# A nanobody against the nucleoid-associated protein Desti_5033

The target was the bacterial nucleoid-associated protein Desti_5033.

Target sequence: MFGMKDLIQQAQGLQAKLKDIQDDLAQKTVTGSAGGDMVIVEVSGSQEIISIKIEKELIDPNEMEFLQDLIVAATNDALKKSRDLLAEEMAKATGGLKIPGLF

Starting nanobody, numbered sequentially rather than by an antibody scheme: QVQLQESGGGLVQAGGSLRLSCAASGTTLSNNLVGWYRQAPGKEREFVATILSGDYTRYADSVKGRFTISRDNAKNTVYLQMNSLKPEDTAVYYCAVWERVNLSEAYWGQGTQVTVSS

The two are predicted to dock like this:
Amino acid sequence: MFGMKDLIQQAQGLQAKLKDIQDDLAQKTVTGSAGGDMVIVEVSGSQEIISIKIEKELIDPNEMEFLQDLIVAATNDALKKSRDLLAEEMAKATGGLKIPGLF
Amino acid sequence: QVQLQESGGGLVQAGGSLRLSCAASGTTLSNNLVGWYRQAPGKEREFVATILSGDYTRYADSVKGRFTISRDNAKNTVYLQMNSLKPEDTAVYYCAVWERVNLSEAYWGQGTQVTVSS
């Protein structure tokens, strides 16, 4: 018969493993792009934006909305890949279990 | 549904010229980002040229001065004029379009073969 104390200890063990995975992922990077690499955004595995690279030929005052759209698209692409990386690493560590609400 | 059809490929001697066409349906090319890419056997697909709204163009260094991308809005078609062709230009050439609503993903055509003989 499992008591409340045993359930808490099991949950704490899982949380520690998940934190270790997230800390390791903060050291990894992924990139997103838009417009065939006209804008490239690099993010960490912890979804922190590291850099944005923009082709110099996009710098045109008459095309500012297009540039902004490209930056948004590349950033969202990078963030999606960062979330996918976390999901992949969690699946490896948990044997295929997904944890609702964690990611 | 967006569909792209490339045409104009073929066999040409080195130093010759070809004009590729990319006709679109299901989207208008005039307001979107359109590009040409190529893939040689055993290699990854590589960038060749793009044209934006406002007719700004960008080219790979390997093709600058030899290739010209252009657009005919009335025909909903983008062209790649390829001059001074070299054997290393041999590849399948693909047209791609990024719509303003999703600039992170492109629609691709099926490709057209260009073969440049020495």

All structures and outcomes here were predicted by computation, and none was tested in the laboratory.

## CDR2 and CDR3 beside the target's helices

The first candidate, Gly54Ala/Ser104Thr, gave a predicted gain over the starting nanobody. In CDR3, Ser104 had rested against the target's Asp77. Threonine kept that contact and also reached Ala73 on the same helix, plausibly through its extra methyl group. In CDR2, Gly54 had only grazed the target's Glu63, and alanine found no consistent partner, while the binder's Leu52 lost touch with the target's Met38. The new contact pointed toward Thr104, but the swaps came together and neither could be credited alone. Both were carried forward in what became the current lead.

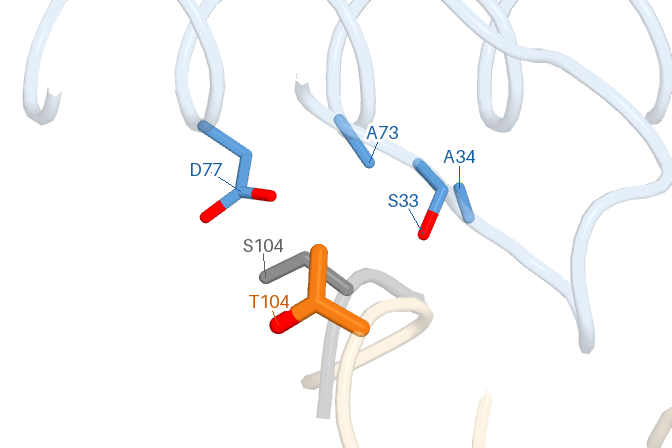
Ser104Thr near the target's Ala73 and Asp77, with the old side chain in gray, the new one in orange and target residues in blue. Each close-up shows one of several predicted models, with close polar atoms joined by dashes; a bond that most other predictions lack is treated as absent in the text.

## The Gly35–Gly36 loop and its surroundings

With Leu33Tyr in CDR1, predicted affinity fell. Leu33 had lain against the target's Gly35, Met38 and Phe66, a largely nonpolar patch suited to an aliphatic side chain. The tyrosine candidate could not be placed on the target with confidence, so there were no new contacts to compare. A rigid aromatic ring may have been too bulky for the space. Leucine stayed.

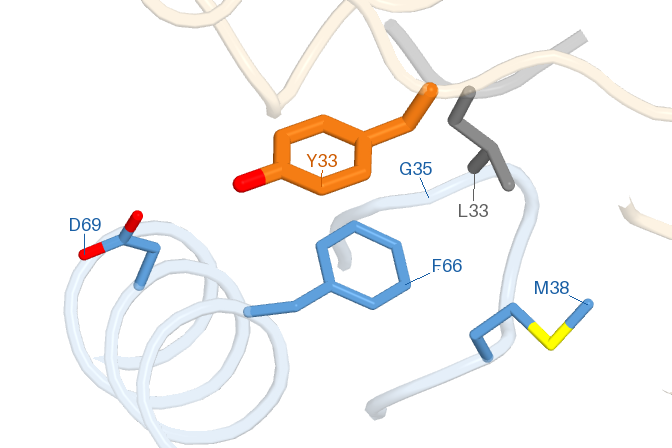
Leu33Tyr with the target's Gly35, Met38, Phe66 and Asp69.

Ser53Lys/Trp98Thr was predicted to diminish binding. Ser53 in CDR2 had only brushed the target's Glu63, whereas Trp98 in CDR3 had covered the target's Gly35 and Gly36. Glycines leave the backbone exposed, offering a surface on which a broad ring can lie, and threonine could cover little of it. Still, this candidate had no reliable pose, and the lysine might also have contributed. Neither swap was kept.

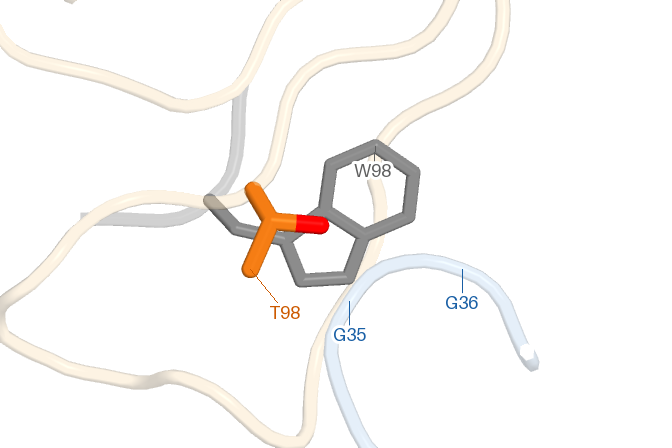
Trp98Thr beside the target's Gly35 and Gly36.

Ser53Tyr/Thr104His brought a predicted loss. Both swaps put rings in place of small hydroxyl-bearing residues, one at the fringe of the target's Glu63 and the other against its Ala73 and Asp77. The binding arrangement became uncertain. Crowding at either position was possible, but the two could not be told apart, and the current lead stood.

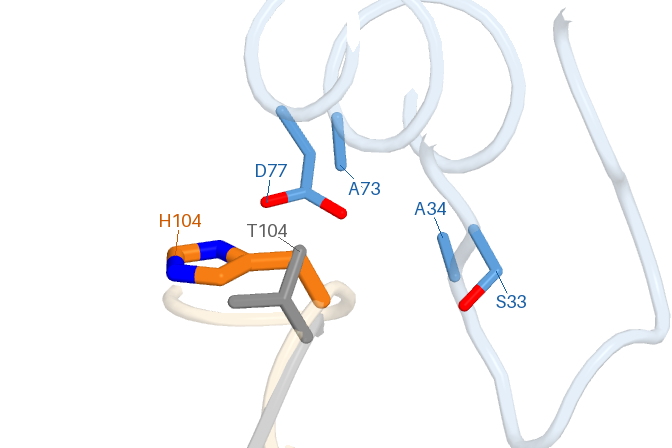
Thr104His with the target's Ser33, Ala34, Ala73 and Asp77.

For Leu33Trp/Arg100Thr, predicted affinity decreased sharply. The first swap put an even larger ring where tyrosine had fared poorly. The second removed a CDR3 arginine that had leaned on the target's Phe66 and formed a salt bridge with its Asp69. No dependable pose emerged to show which mattered more, and both swaps were dropped.

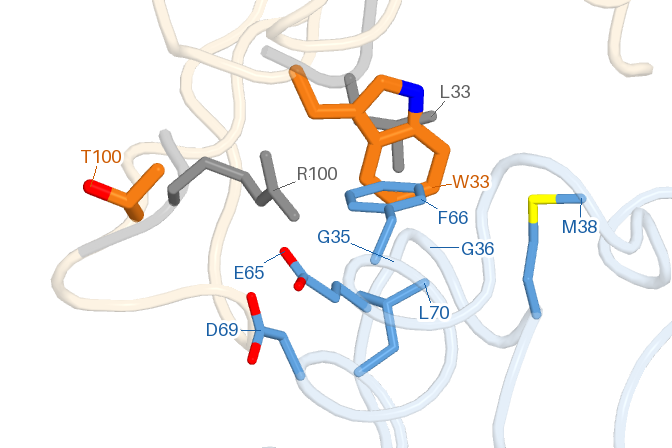
Leu33Trp/Arg100Thr among target residues including Gly35, Met38, Phe66 and Asp69.

Trp98Ala produced a large predicted loss. Alanine left only a methyl group where the indole had spread over the target's Gly35 and Gly36, and the model could no longer settle on how the nanobody sat. Because this swap came alone, it showed that the prediction depended heavily on Trp98, probably for its broad contact with the glycine loop, though the ring might also have supported the shape of CDR3. Tryptophan was retained.

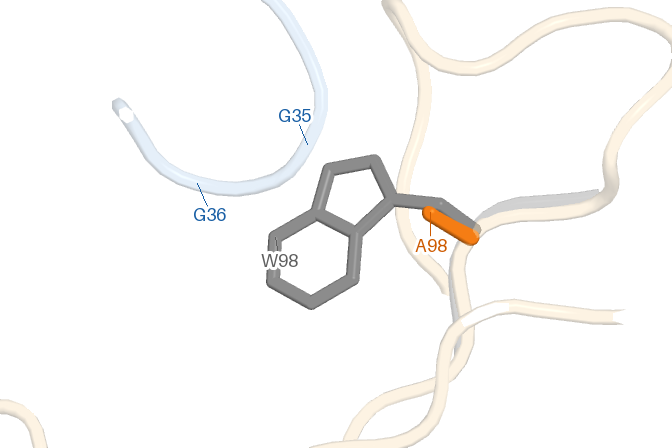
Trp98Ala, laid onto the earlier design's pose, beside the target's Gly35 and Gly36.

Leu33Gln was predicted to boost binding. Like leucine, glutamine lay against the target's Gly35 and Phe66. It gave up Met38 but added a hydrogen bond to the backbone of Gly35. Meanwhile, the binder's Leu52 picked up contacts with the target's Met38, Glu57 and Leu58. A slim, neutral amide seemed to suit this spot because it could satisfy an exposed backbone group without a ring's bulk. This candidate became the current lead.

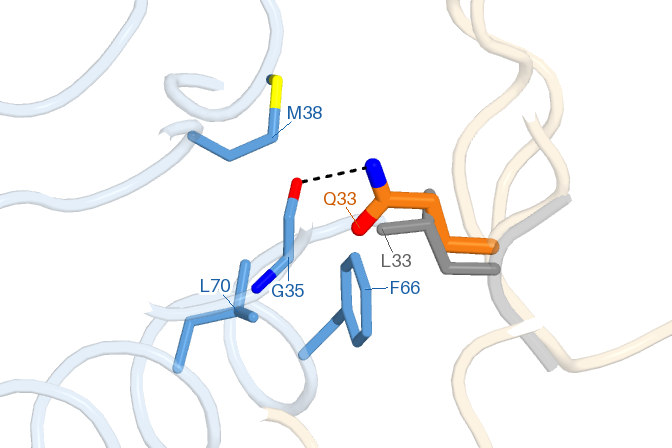
Leu33Gln with the target's Gly35, Met38, Phe66 and Leu70.

Predicted affinity dropped steeply with Gln33Arg. Glutamine's hydrogen bond to the target's Gly35 and its contact with Phe66 gave way to a complex too uncertain to interpret. Arginine can also donate hydrogen bonds, but it is longer and charged, and it may have fitted poorly in this partly nonpolar space. Gln33 stayed.

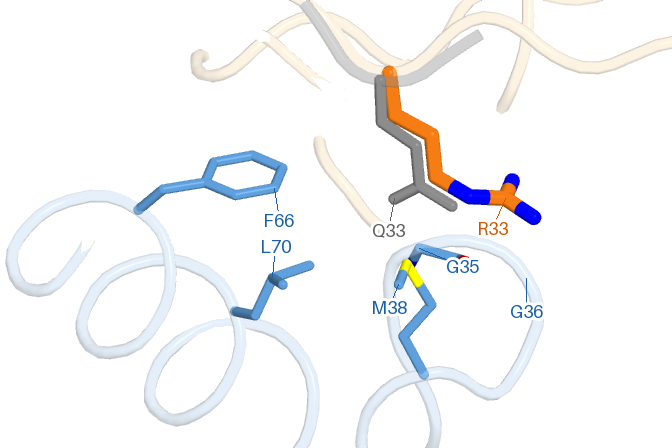
Gln33Arg near the target's Gly35, Gly36, Met38, Phe66 and Leu70.

## CDR2 and the acidic stretch from Glu55 to Glu63

Thr57Ile led to a large predicted loss. The binder's Thr57 had made only glancing contact with the target's Glu57, and isoleucine made no lasting contact at all. The differences appeared nearby: the binder's Leu52 lost the target's Met38, Glu57 and Glu63, while the binder's Tyr56 gained the target's Leu58. The contacts at position 57 did not explain the result, although the changes around it suggested that CDR2 had shifted. The swap was discarded.

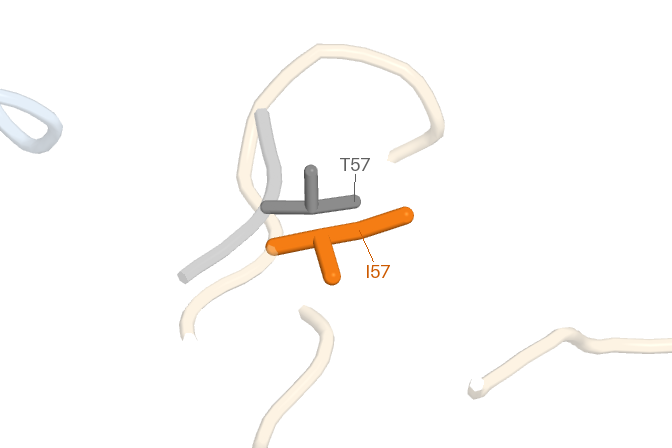
Thr57Ile, with no target residue close enough to be drawn.

Leu52Val was predicted to diminish binding greatly. Leu52 had been a hub of CDR2, touching the target's Met38, Glu57, Leu58, Glu63 and Phe66. Valine, one carbon shorter, reached only Phe66. The binder's Gln33 and Ser53 also lost Phe66, and its Ala54 lost the target's Asn62. Hydrophobic character alone was evidently not enough, and leucine's reach seemed to help seat the neighboring residues. Leu52 was kept.

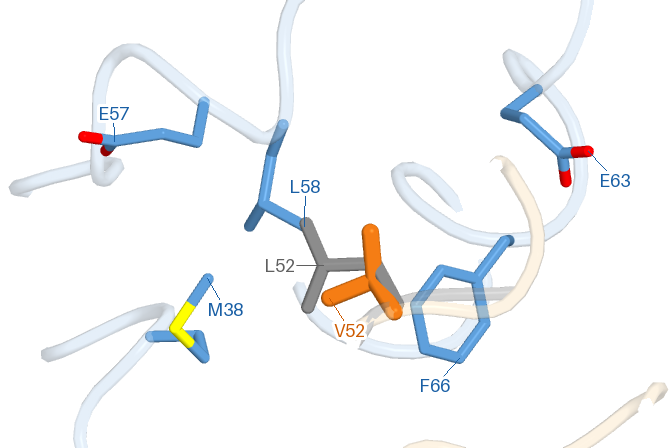
Leu52Val with the target's Met38, Glu57, Leu58, Glu63 and Phe66.

Predicted affinity rose with Arg58Lys. The binder's arginine had packed against the target's Met38, Glu55 and Glu57 and formed a salt bridge with Glu55. Lysine preserved the salt bridge and the packing against Met38 and Glu57. Both residues offered a positive charge for the acidic surface and a hydrocarbon stem for the methionine. The contacts gave no clear reason for the gain, though lysine's smaller tip may have fitted more easily. Lys58 joined the current lead.

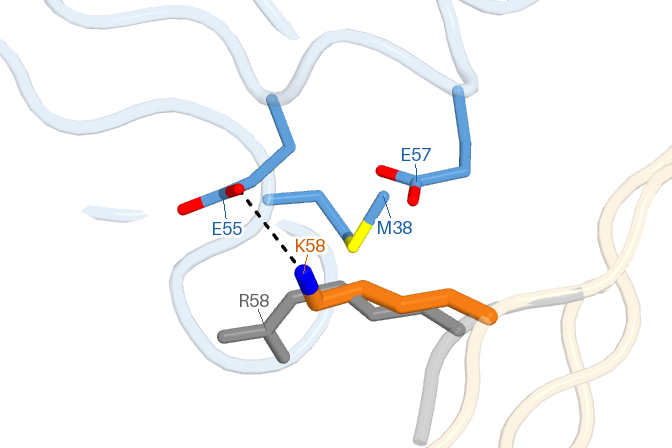
Arg58Lys beside the target's Met38, Glu55 and Glu57.

Tyr56Thr gave a predicted gain. Tyrosine had hydrogen-bonded to the target's Asp60 and rested on Asp60 and Glu63. Threonine kept a hydrogen bond to Asp60, packed against the target's Glu57 and Glu63, and bonded to Glu63 through both side chain and backbone. The backbone of the binder's Asp55 gained a hydrogen bond to Glu63 as well. The smaller residue probably let the CDR2 turn close around this glutamate, whose carboxylate could accept several hydrogen bonds at once. The swap was carried forward.

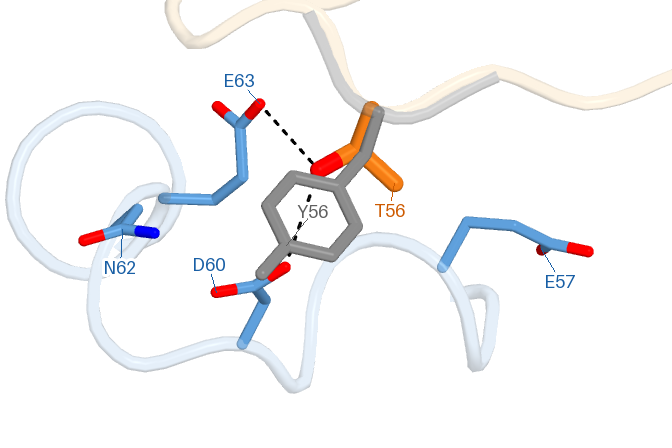
Tyr56Thr with the target's Glu57, Asp60, Asn62 and Glu63.

Ala54Gly, a return to the starting residue, left predicted affinity essentially unchanged. In the current lead, Ala54 now touched the target's Asn62 and Glu63 and made a backbone hydrogen bond to Glu63. Glycine kept that bond but lost the packing, and the binder's Ser53 lost its own backbone bond to Glu63. The methyl group thus seemed to matter little here. This hinted that Thr104 had driven the first candidate's predicted gain, although the surrounding residues had since changed. Alanine stayed.

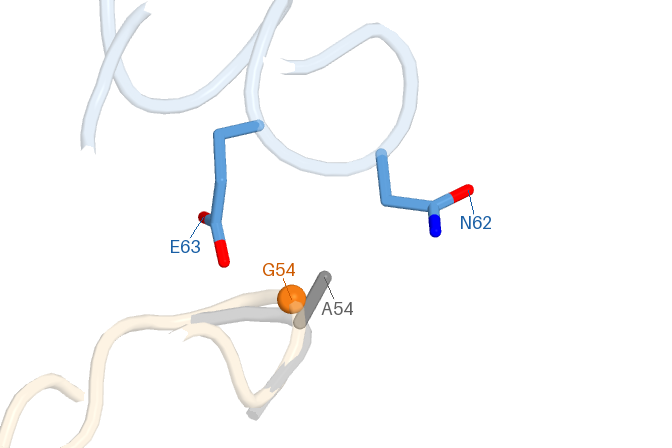
Ala54Gly next to the target's Asn62 and Glu63.

Leu52Arg caused a large predicted loss. Leucine had nestled among the target's Met38, Leu58 and Phe66, with Glu57 and Glu63 alongside, whereas the arginine candidate had no trustworthy pose. Despite the nearby acids, the site appeared to need a nonpolar group of the right size, with valine too short and arginine too long or too polar. The current lead was unchanged.

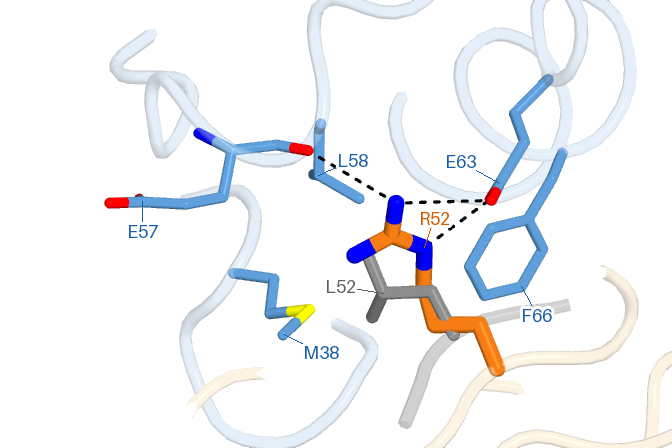
Leu52Arg amid the target's Met38, Glu57, Leu58, Glu63 and Phe66.

## Around Phe66, Glu63 and the glycine loop

Arg100Pro made little difference to predicted binding. Arginine's salt bridge to the target's Asp69 and its contact with Phe66 both disappeared, proline formed no stable contact, and the binder's Leu103 also lost Phe66. The contacts did not explain this tolerance. The salt bridge may have been worth little, or proline may have compensated by stiffening CDR3. The result also cast suspicion on tryptophan in the earlier Leu33Trp/Arg100Thr candidate, without clearing threonine. Arg100 was retained.

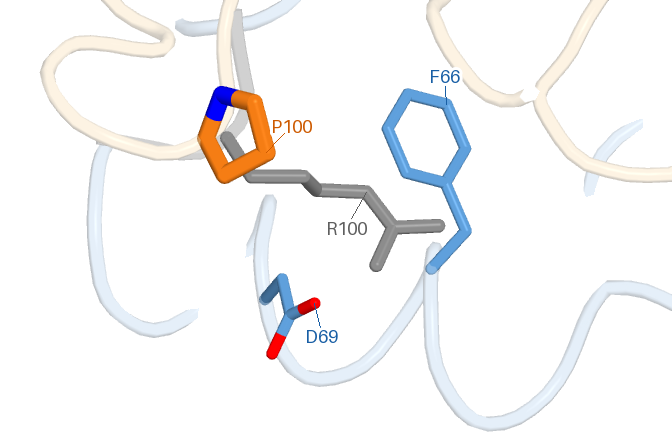
Arg100Pro near the target's Phe66 and Asp69.

With Thr56Asp, predicted affinity held about level. Aspartate lost threonine's side-chain hydrogen bonds and put a negative charge close to the target's Asp60 and Glu63, and the binder's Leu52 lost contact with Glu63. However, aspartate packed against both acids and kept the backbone hydrogen bond to Glu63. That even a like charge was tolerated suggested that small size and backbone position mattered more here than the hydroxyl did. Thr56 stayed.

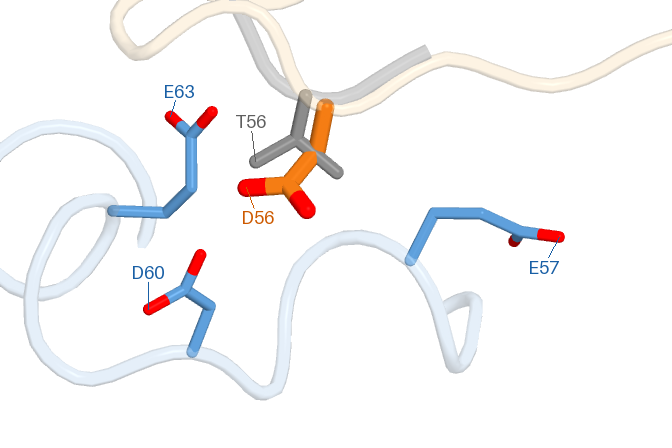
Thr56Asp beside the target's Glu57, Asp60 and Glu63.

Gln33Thr/Trp98Tyr was predicted to diminish binding sharply. Thr33 touched the target's Met38 and Phe66 but lost glutamine's packing and hydrogen bond at Gly35. Tyr98 still covered the target's Gly35 and Gly36 and added a hydrogen bond to the Gly36 backbone. Elsewhere, the binder's Asp55 lost its backbone bond to the target's Glu63, and the binder's Lys58 lost Met38. Either the shorter residue at 33 or the smaller ring at 98 could have been responsible, and neither was kept.

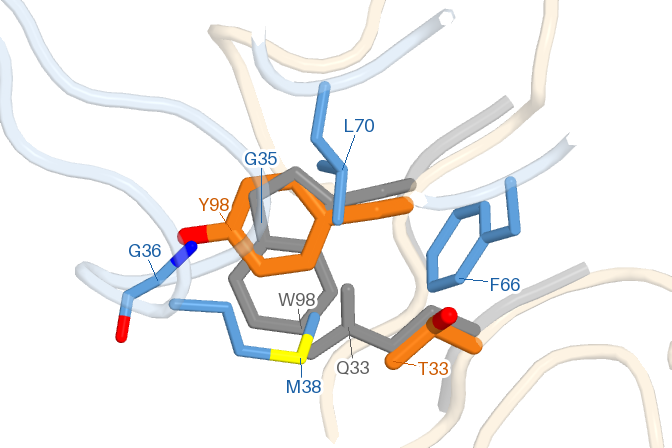
Gln33Thr/Trp98Tyr with the target's Gly35, Gly36, Met38, Phe66 and Leu70.

## The interface as a whole

The best design overall was the Tyr56Thr candidate, which differed from the start by Leu33Gln/Gly54Ala/Tyr56Thr/Arg58Lys/Ser104Thr. It showed a large predicted gain over the starting nanobody, and its interface was modelled with confidence.

Final sequence: QVQLQESGGGLVQAGGSLRLSCAASGTTLSNNQVGWYRQAPGKEREFVATILSADTTKYADSVKGRFTISRDNAKNTVYLQMNSLKPEDTAVYYCAVWERVNLTEAYWGQGTQVTVSS

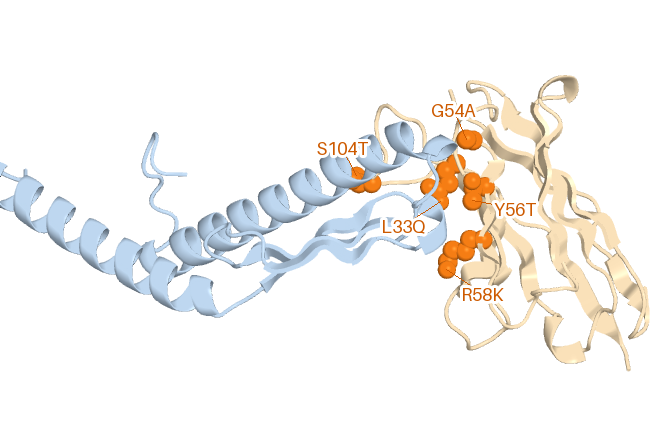
The whole final complex, with the target in pale blue, the binder in pale orange and the side chains that differ from the start as orange spheres.

At the target's glycine loop, the predictions favored a broad ring at binder position 98, where tryptophan covered Gly35 and Gly36, and a neutral amide at 33, where glutamine bonded to the Gly35 backbone. Leu103, never varied, paired its backbone with Gly35 and packed against the target's Phe66, Asp69, Leu70 and Ala73. Beside it, the preferred designs carried a small threonine at 104, facing Ala73 and Asp77.

In CDR2, the predictions favored leucine at 52 to fill the site formed by the target's Met38, Leu58 and Phe66. They also favored a compact residue at 56, with the backbone of binder residues 53 to 56 bonding to the target's Glu63, and lysine at 58, which in the final model formed salt bridges with the target's Glu55 and Glu57. Binder positions 54 and 100 each tolerated a swap that gave up contacts.

The predictions argued against an aromatic ring or arginine at 33, a small side chain at 98, a shorter or charged residue at 52, and isoleucine at 57. Larger residues at 53 and 104 appeared only in paired swaps with predicted losses, so the case against them was weaker. Although the target's surface was acidic, neither newly introduced arginine helped, and fit and hydrogen bonds involving the backbone appeared to be better guides than added positive charge.